The target is a single-stranded DNA-binding protein from a Bacteroidales bacterium, and the binder is a 65-residue minibinder made of two helices joined by a loop.

Target sequence: MKTQEKNNEKMLNEVENGQVEEFSEDLCLDENAFAEKLAGIISEQRSVNMLLLKGFIASDVQVFNYGTWEKYSFTLGVSERKWNGANFEYYNQYLPITLNGVLADIVGKQYKKGNEIIVLATIHRRVKEIDGKRRAFYDIKANDLYAVNKSQSAKVA

Starting binder: SESKEAILRAAFAAMLDNVDQVFDALARDGAESAEEREQLRQMLKRQNRANKGAFLRILREREAS

Predicted complex (target, then binder):
């Protein structure tokens, strides 16, 4: 558990200077089909756990072994512009994205560092005790991946 | 159509609420710095707003053609 947390922090620190991206003007999704998917989720009587993220691939796919199962992950870089009182400054935030084996294969074989990607994900809170203190961590798990360009692209997964 | 736009607006509003619900739960656990948590929350909300704008623009452009 401490190893996973340390590995995640190291992974985030290793991708310091990802490509800066302007605010996107286009998505490579069938927006009608996607809107219908979202409406189905919203009409359920349970809470919605959904994130739509756009960024760039900032790492290779990494594998973490936990005995009887494996976790796949890559780092998604998100570039943002922030006013500092005098100038706009660009910042990258780096998010570890958990992948299943199918999505890990897609990222590892069909994408390269710097490629833009859209991720439809869920976010999960996990709580551990470390040195007698509670620590909560987030885990962002990809459900679907989409290409980013102006062409009509099929859903990657 | 107006019904497709209404669906998208509702969906992105619900996803925005989801971000706040998740981060309120994280804050209750007290496990990470409030500054780091708030930065991530606001980044995710900005992503949500940007994606909403992109989808609405694409939908409107196709309906206008």
């Amino acid at each position: 558990m401490k190893t996973q947390e340390k590995n995640n922090e190291k992974m985030l620190n290793e991708v310091e200077n990802g490509q800066v991206e302007e605010f996107s003007e286009d998505l490579c999704l069938d927006e009608n089909a996607f809107a219908e998917k979202l409406a189905g989720i919203i009409s359920e009587q349970r809470s919605v756990n959904m994130l739509l993220l756009k960024g760039f691939i900032a790492s290779d796919v990494q594998v973490f072994n936990y005995g009887t199962w494996e976790k796949y992950s890559f780092t998604l870089g998100v570039s943002e512009r922030k006013w500092n009182g005098a100038n706009f400054e660009y910042y990258n935030q780096y998010l570890p994205i958990t992948l299943n084996g199918v999505l890990a294969d897609i990222v590892g074989k069909q994408y390269k560092k710097g490629n833009e990607i859209i991720v439809l994900a869920t976010i999960h809170r996990r709580v551990k005790e470390i040195d007698g203190k509670r620590r909560a961590f987030y885990d962002i798990k990809a459900n679907d991946l989409y290409a980013v360009n102006k062409s009509q692209s099929a859903k990657v997964a | 159509s107006e019904s497709k736009e209404a669906i998208l607006r509702a969906a992105f509003a619900a996803m925005l609420d989801n971000v706040d619900q998740v981060f309120d739960a994280l804050a209750r656990d007290g496990a990470e710095s409030a500054e780091e948590r708030e930065q991530l929350r606001q980044m995710l909300k900005r992503q949500n707003r940007a994606n909403k704008g992109a989808f609405l623009r694409i939908l409107r452009e196709r309906e206008a053609s």

The site spans a target helix (E31 to I42), the loop and strand after it (V48 to K54), neighboring strands carrying E80, Q93 and L95, and the region from I123 to Y138. Much of it is hydrophobic, with charged residues such as E80, R125 and R134 mixed in. Every structure and binding outcome here is a computational prediction, not a measurement.

Each variant is built from and compared with the parent, meaning the best design up to that point. Changes always refer to binder residues.

## Variant 1: N18->V + M43->H

Binder N18, in helix 1, rests against target V48 and N49, while M43, in helix 2, lies across target E80, Q93 and L95. Predicted binding is sharply reduced, and no reliable complex emerges. Valine gives up a polar amide and histidine replaces a flexible, greasy chain with a rigid polar ring, so either could be responsible.

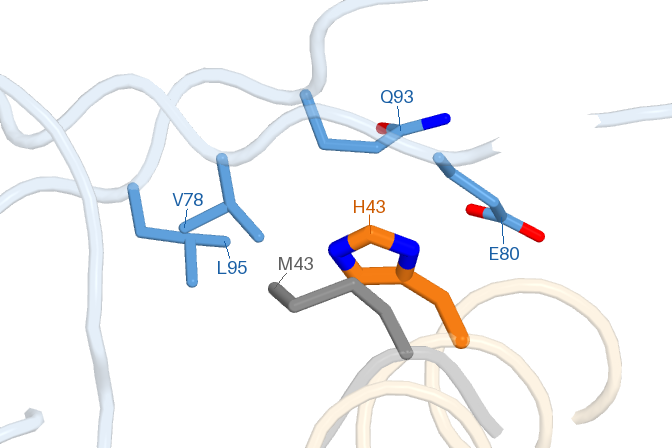
M43->H near target V78, E80, Q93 and L95, with the old side chain gray, the new one orange and target residues blue. Here and below, any dashes link polar atoms that lie close in one sampled model; the text counts only contacts that most of the models share.

## Variant 2: L26->I

Binder L26, late in helix 1, leans on target R125. The variant is a poorer predicted binder. Isoleucine reaches target A136 and Y138 as well, but the binder shifts: its L44 settles against target L51, while its A31 leaves target R135 and its I58 leaves target L27. Branching close to the backbone may force an adjustment that costs more than it gains in this setting.

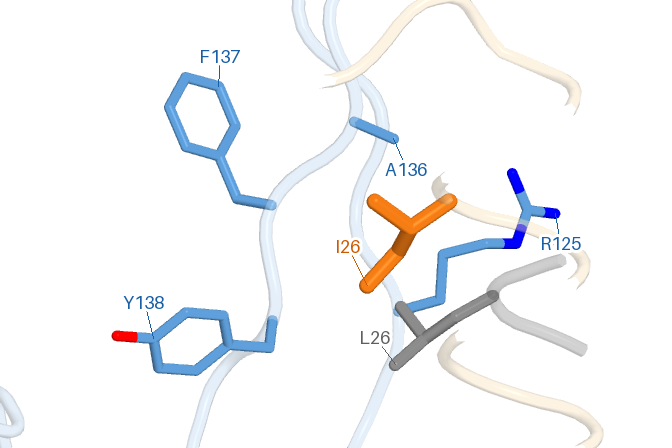
L26->I beside target R125, A136, F137 and Y138.

## Variant 3: N48->T

Binder N48 sits in helix 2 with no consistent partner on the target. Predicted binding is essentially unchanged, and the parent stays. Threonine finds no partner either, as one would expect at a position outside the interface.

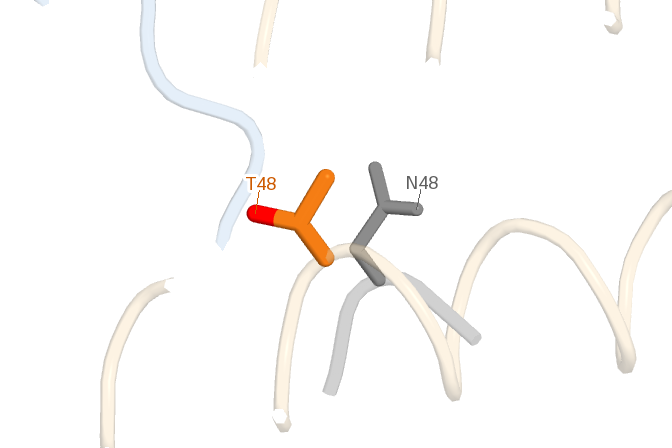
N48->T, with no target residue close enough to be drawn.

## Variant 4: A11->W + L40->W

Binder A11, in helix 1, touches target L38, and L40, in helix 2, meets target Y138. Computed binding goes down steeply, leaving no trustworthy pose to inspect. Tryptophan is hydrophobic like these partners, but it may simply be too large at one or both positions.

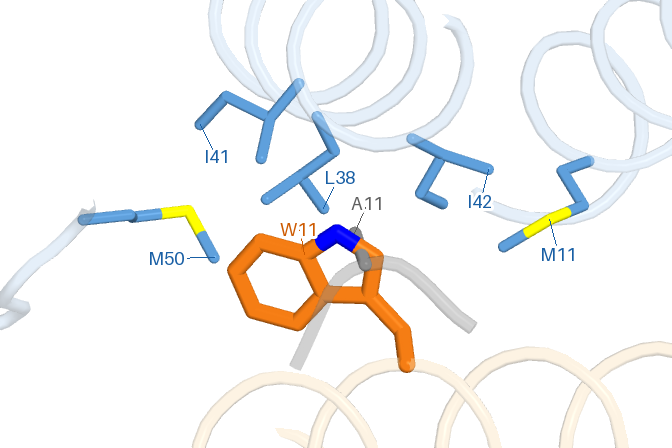
A11->W among target M11, L38, I41, I42 and M50.

## Variant 5: L44->E

In helix 2, binder L44 only grazes target L51, L53 and L95. This variant is expected to be a much weaker binder, and the prediction cannot place it with confidence. The likely problem is a carboxylate facing leucines, where it would lose water and gain no countercharge. A residue can make little contact and still need to be nonpolar.

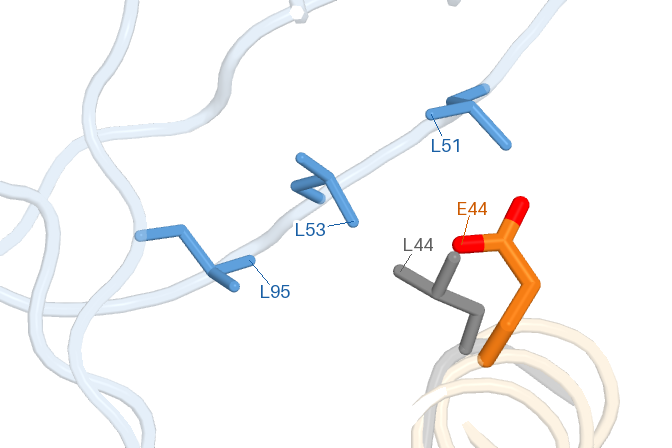
L44->E laid onto the parent's pose, near target L51, L53 and L95.

## Variant 6: L8->P + F55->R

Binder L8, in helix 1, brushes target A35, whereas F55, in helix 2, nestles among target L27, L29, E31, F34 and L52. Predicted binding falls heavily, with no dependable docking. Both changes are plausible causes: proline disrupts helical hydrogen bonding, and arginine brings charge into a mostly hydrophobic patch, even with target E31 nearby.

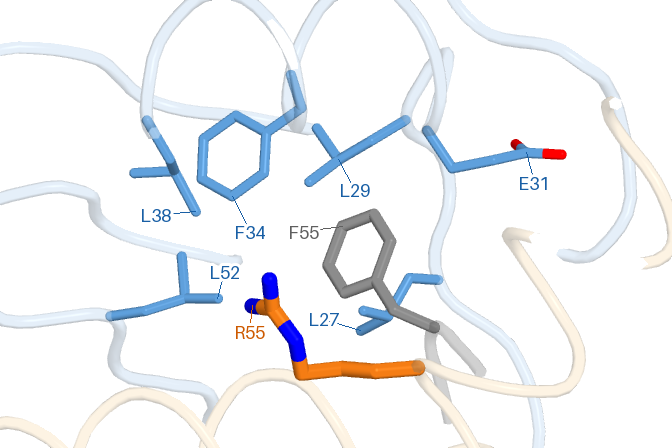
F55->R laid onto the parent's pose, among target L27, L29, E31, F34, L38 and L52.

## Variant 7: L26->I + N51->W

Binder L26 contacts target R125, and N51, in helix 2, sits against target L52 and hydrogen bonds to its backbone. Predicted binding is improved, so this becomes the parent, with both changes carried forward.

W51 keeps that hydrogen bond and spreads its ring over target F23, L27, L29, L52 and I118. Binder I26 touches target R125 and A136, and the binder's loop residues D29 and A31 gain backbone hydrogen bonds with target A136. A few contacts go, including binder F12 with target L52. Since L26->I alone lowered predicted binding, tryptophan probably drives the gain by covering hydrophobic surface that asparagine cannot reach, though the changes may also cooperate.

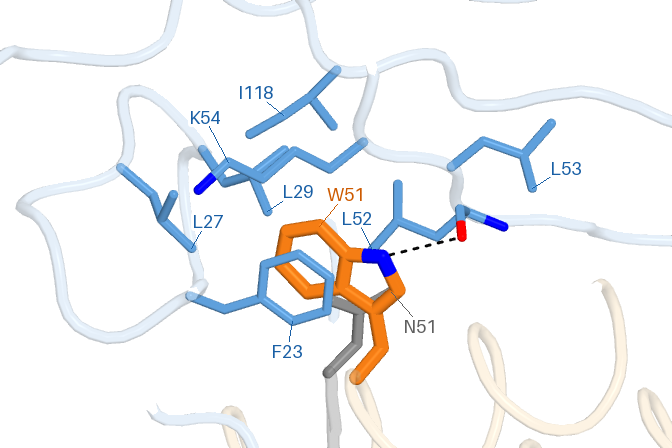
N51->W among target F23, L27, L29, L52, K54 and I118.

## Variant 8: R49->S

Binder R49, in helix 2, has no lasting contact with the target. Computed binding goes up, and S49 joins the parent. Serine touches target M11, and more of the target's N-terminal stretch engages: binder R9 forms a salt bridge with target E16, and binder L16 meets target N8 and L12. Removing a long, charged side chain may make room for that stretch.

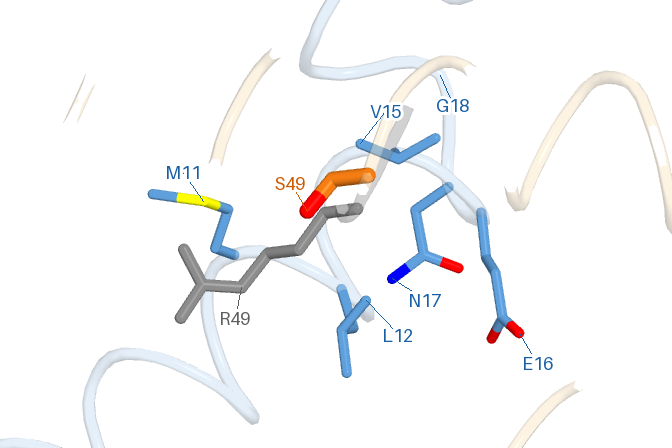
R49->S near target M11, L12, V15 and E16.

## Variant 9: R9->Q + R46->N

Binder R9, in helix 1, pairs with target E16. R46, in helix 2, pairs with target E80, touches target M11 and lies near the like charge of target K82. The result is a poorer predicted binder. Neither new amide holds a target contact, and binder L16 and D20 lose their contacts with the target's N-terminal stretch. Losing the salt bridges probably outweighs any relief from K82, but the individual costs cannot be separated.

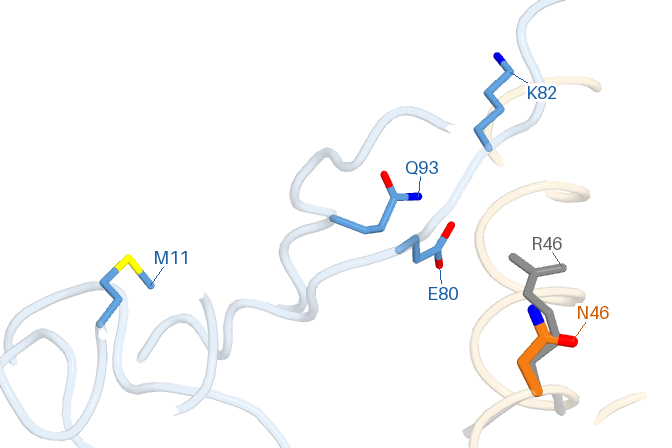
R46->N near target M11, E80, K82 and Q93.

## Variant 10: I7->G + A11->M

In helix 1 of this parent, binder I7 contacts target I42 and A11 contacts target L38. Computed binding stays about level, and neither change is kept. Glycine makes no contact, while methionine reaches both L38 and I42, perhaps making up for the missing isoleucine. Position 11 can therefore take a longer, flexible side chain, at least with glycine at 7. The salt bridge from binder R9 to target E16 also disappears.

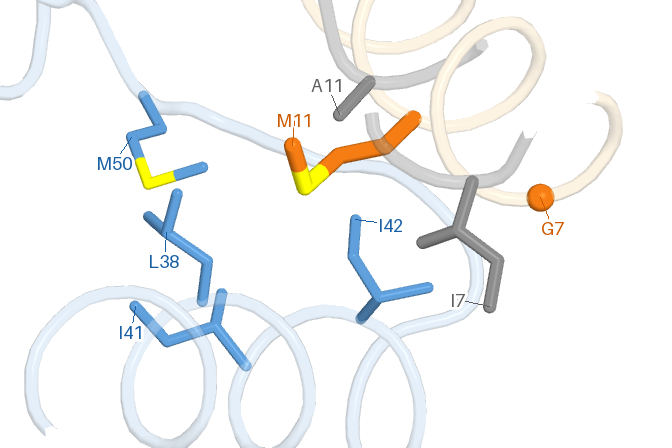
I7->G + A11->M beside target L38, I41, I42 and M50.

## Variant 11: M15->L + M43->E

Binder M15, in helix 1, lies against target V48 and M50, and M43 spans target V78, E80, Q93 and L95. A far weaker binder is expected, with no credible pose. Glutamate at 43 would sit beside the like charge of target E80 and on nonpolar side chains, which makes it a natural suspect. Branched leucine might also fit poorly at 15, and this pair cannot distinguish the two explanations.

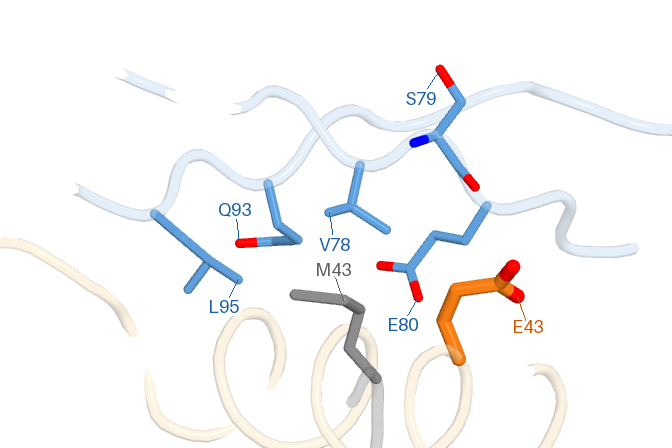
M43->E near target V78, E80, Q93 and L95.

## Variant 12: V22->I + D29->T

Binder V22, in helix 1, touches target I123. D29, in the loop, forms salt bridges with target R125 and R134 and a backbone hydrogen bond with target A136. Predicted binding is reduced. I22 extends to target H124 and R125, but T29 only skims its former partners. Removing an acid from beside these arginines seems the likelier cause, although the larger residue at 22 may contribute.

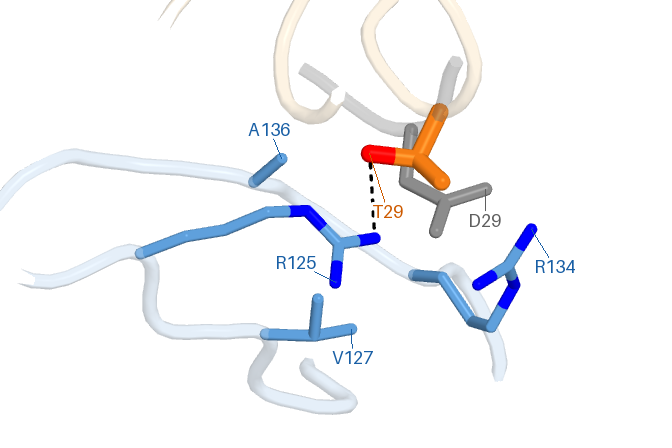
D29->T near target R125, V127, R134 and A136.

## Variant 13: W51->Q

In this parent, binder W51 covers target F23, L27, L52 and I118 and hydrogen bonds to the backbone of L52. Computed binding drops a long way. Glutamine touches only target L52 and K54 and loses the hydrogen bond, and binder R9 and L16 let go of the target's N-terminal stretch. This single change supports the idea that position 51 benefits from a broad ring: both amides seen here cover much less of the hydrophobic patch.

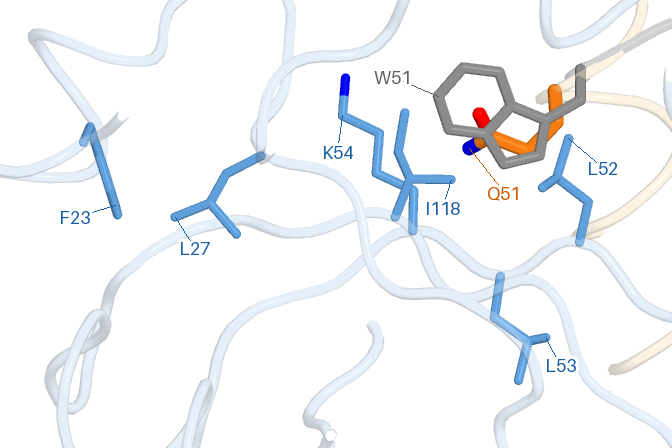
W51->Q among target F23, L27, L52, K54 and I118.

## Variant 14: M15->Y

Binder M15 fits against target V48 and M50. With tyrosine there, the design is a much poorer predicted binder, and its placement becomes uncertain. A stiff ring with a polar tip probably cannot follow the surface as methionine does. Together with the leucine variant, this hints at a position sensitive to shape, though only tyrosine is tested alone.

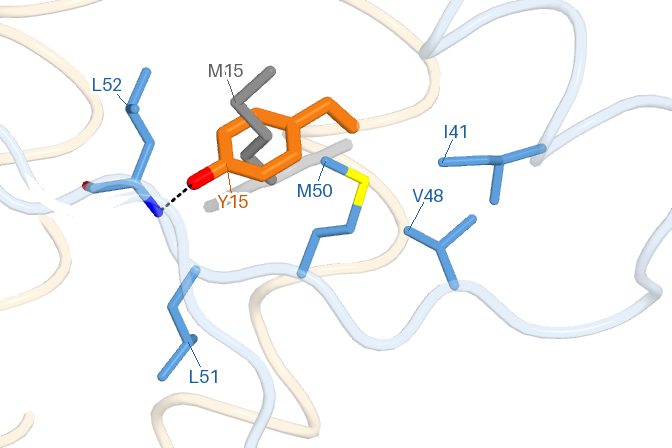
M15->Y near target I41, V48, M50, L51 and L52.

## Variant 15: L44->K

Binder L44 lies in loose contact with target L51, L53, L95, I123 and I140. Predicted binding is greatly reduced, and no convincing complex forms. Lysine fares as glutamate did, so the trouble is probably burying a charge of either sign among these hydrophobic residues.

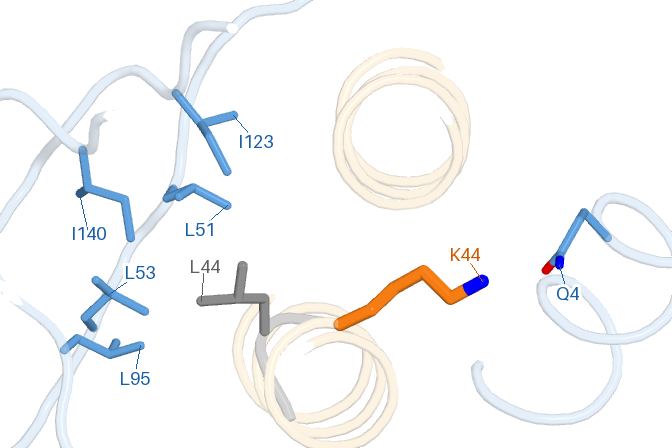
L44->K laid onto the parent's pose, near target L51, L53, L95, I123 and I140.

## Variant 16: A14->E + E32->Q

Binder A14, in helix 1, sits against target V48, and E32, in the loop, lightly contacts target A136 and Y138. Computed binding goes down sharply, without a pose reliable enough to read. A larger, charged residue pressed against valine looks more disruptive than exchanging an acid for its amide, but neither change is isolated.

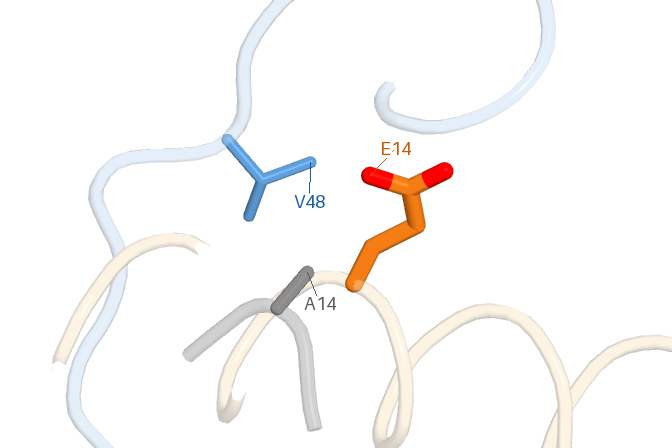
A14->E next to target V48.

## Variant 17: D29->E

Binder D29 pairs with target R125 and R134, and its backbone hydrogen bonds to target A136. This variant is expected to be a stronger binder, and it becomes the parent.

Glutamate keeps the R125 salt bridge and the backbone bond but gives up R134. Binder W51 gains contact with target K54, while binder R9 and L16 release the target's N-terminal stretch. The longer acid may let the loop sit more comfortably, but the contacts do not clearly explain the gain.

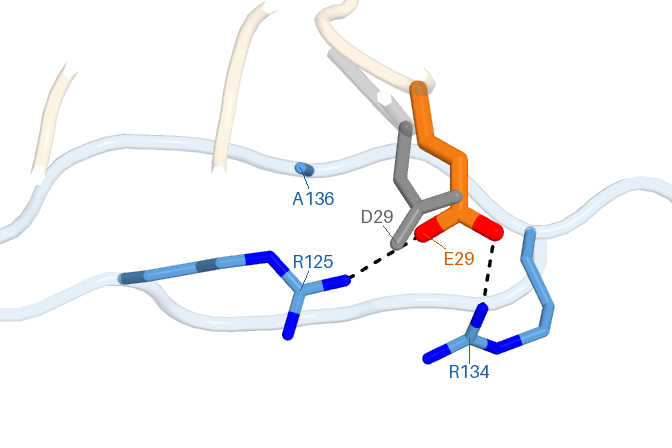
D29->E beside target R125, R134 and A136.

## What this target wants from a binder

The best design overall carries L26->I + D29->E + R49->S + N51->W. It is a far better predicted binder than the starting design, and its interface is modelled with confidence.

Final binder: SESKEAILRAAFAAMLDNVDQVFDAIAREGAESAEEREQLRQMLKRQNSAWKGAFLRILREREAS

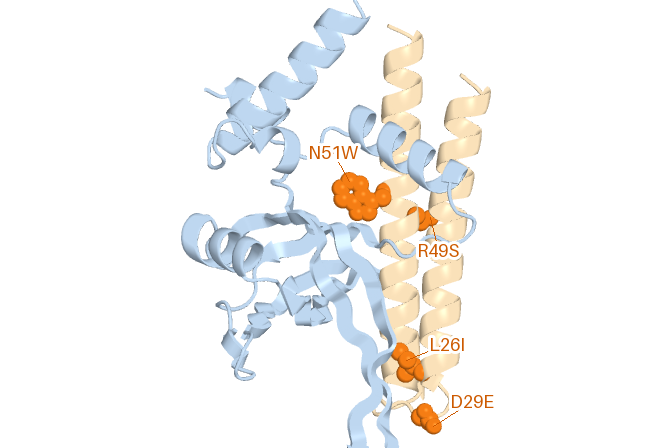
The whole final complex, with the target pale blue, the binder pale orange and side chains that differ from the start as orange spheres.

The predictions favor a largely hydrophobic binding face. The clearest preference is tryptophan at binder position 51, covering target L52 and I118 while hydrogen bonding to the L52 backbone. They also favor flexible methionine at 15, against target V48 and M50, and an uncharged, hydrophobic residue at 44. Keeping binder A14 small beside target V48, M43 nonpolar over target V78 and L95, and F55 aromatic against target F34 and L52 looks sensible, though that evidence comes from paired changes.

Among polar contacts, the predictions favor an acid at binder position 29, preferably glutamate, facing target R125, with the loop backbone bonded to target A136. Binder R46 opposite target E80 is probably worth keeping. Serine is preferred to arginine at 49, although the accompanying contacts with the target's N-terminal stretch do not persist. Position 48 tolerates threonine, and I26 is supported only in the company of W51.

The main things to avoid are charge at binder position 44, tyrosine at 15 and a small amide at 51. With less certainty, the predictions also argue against charge at 14, 43 or 55, tryptophan at 11 and 40 together, and proline within helix 1.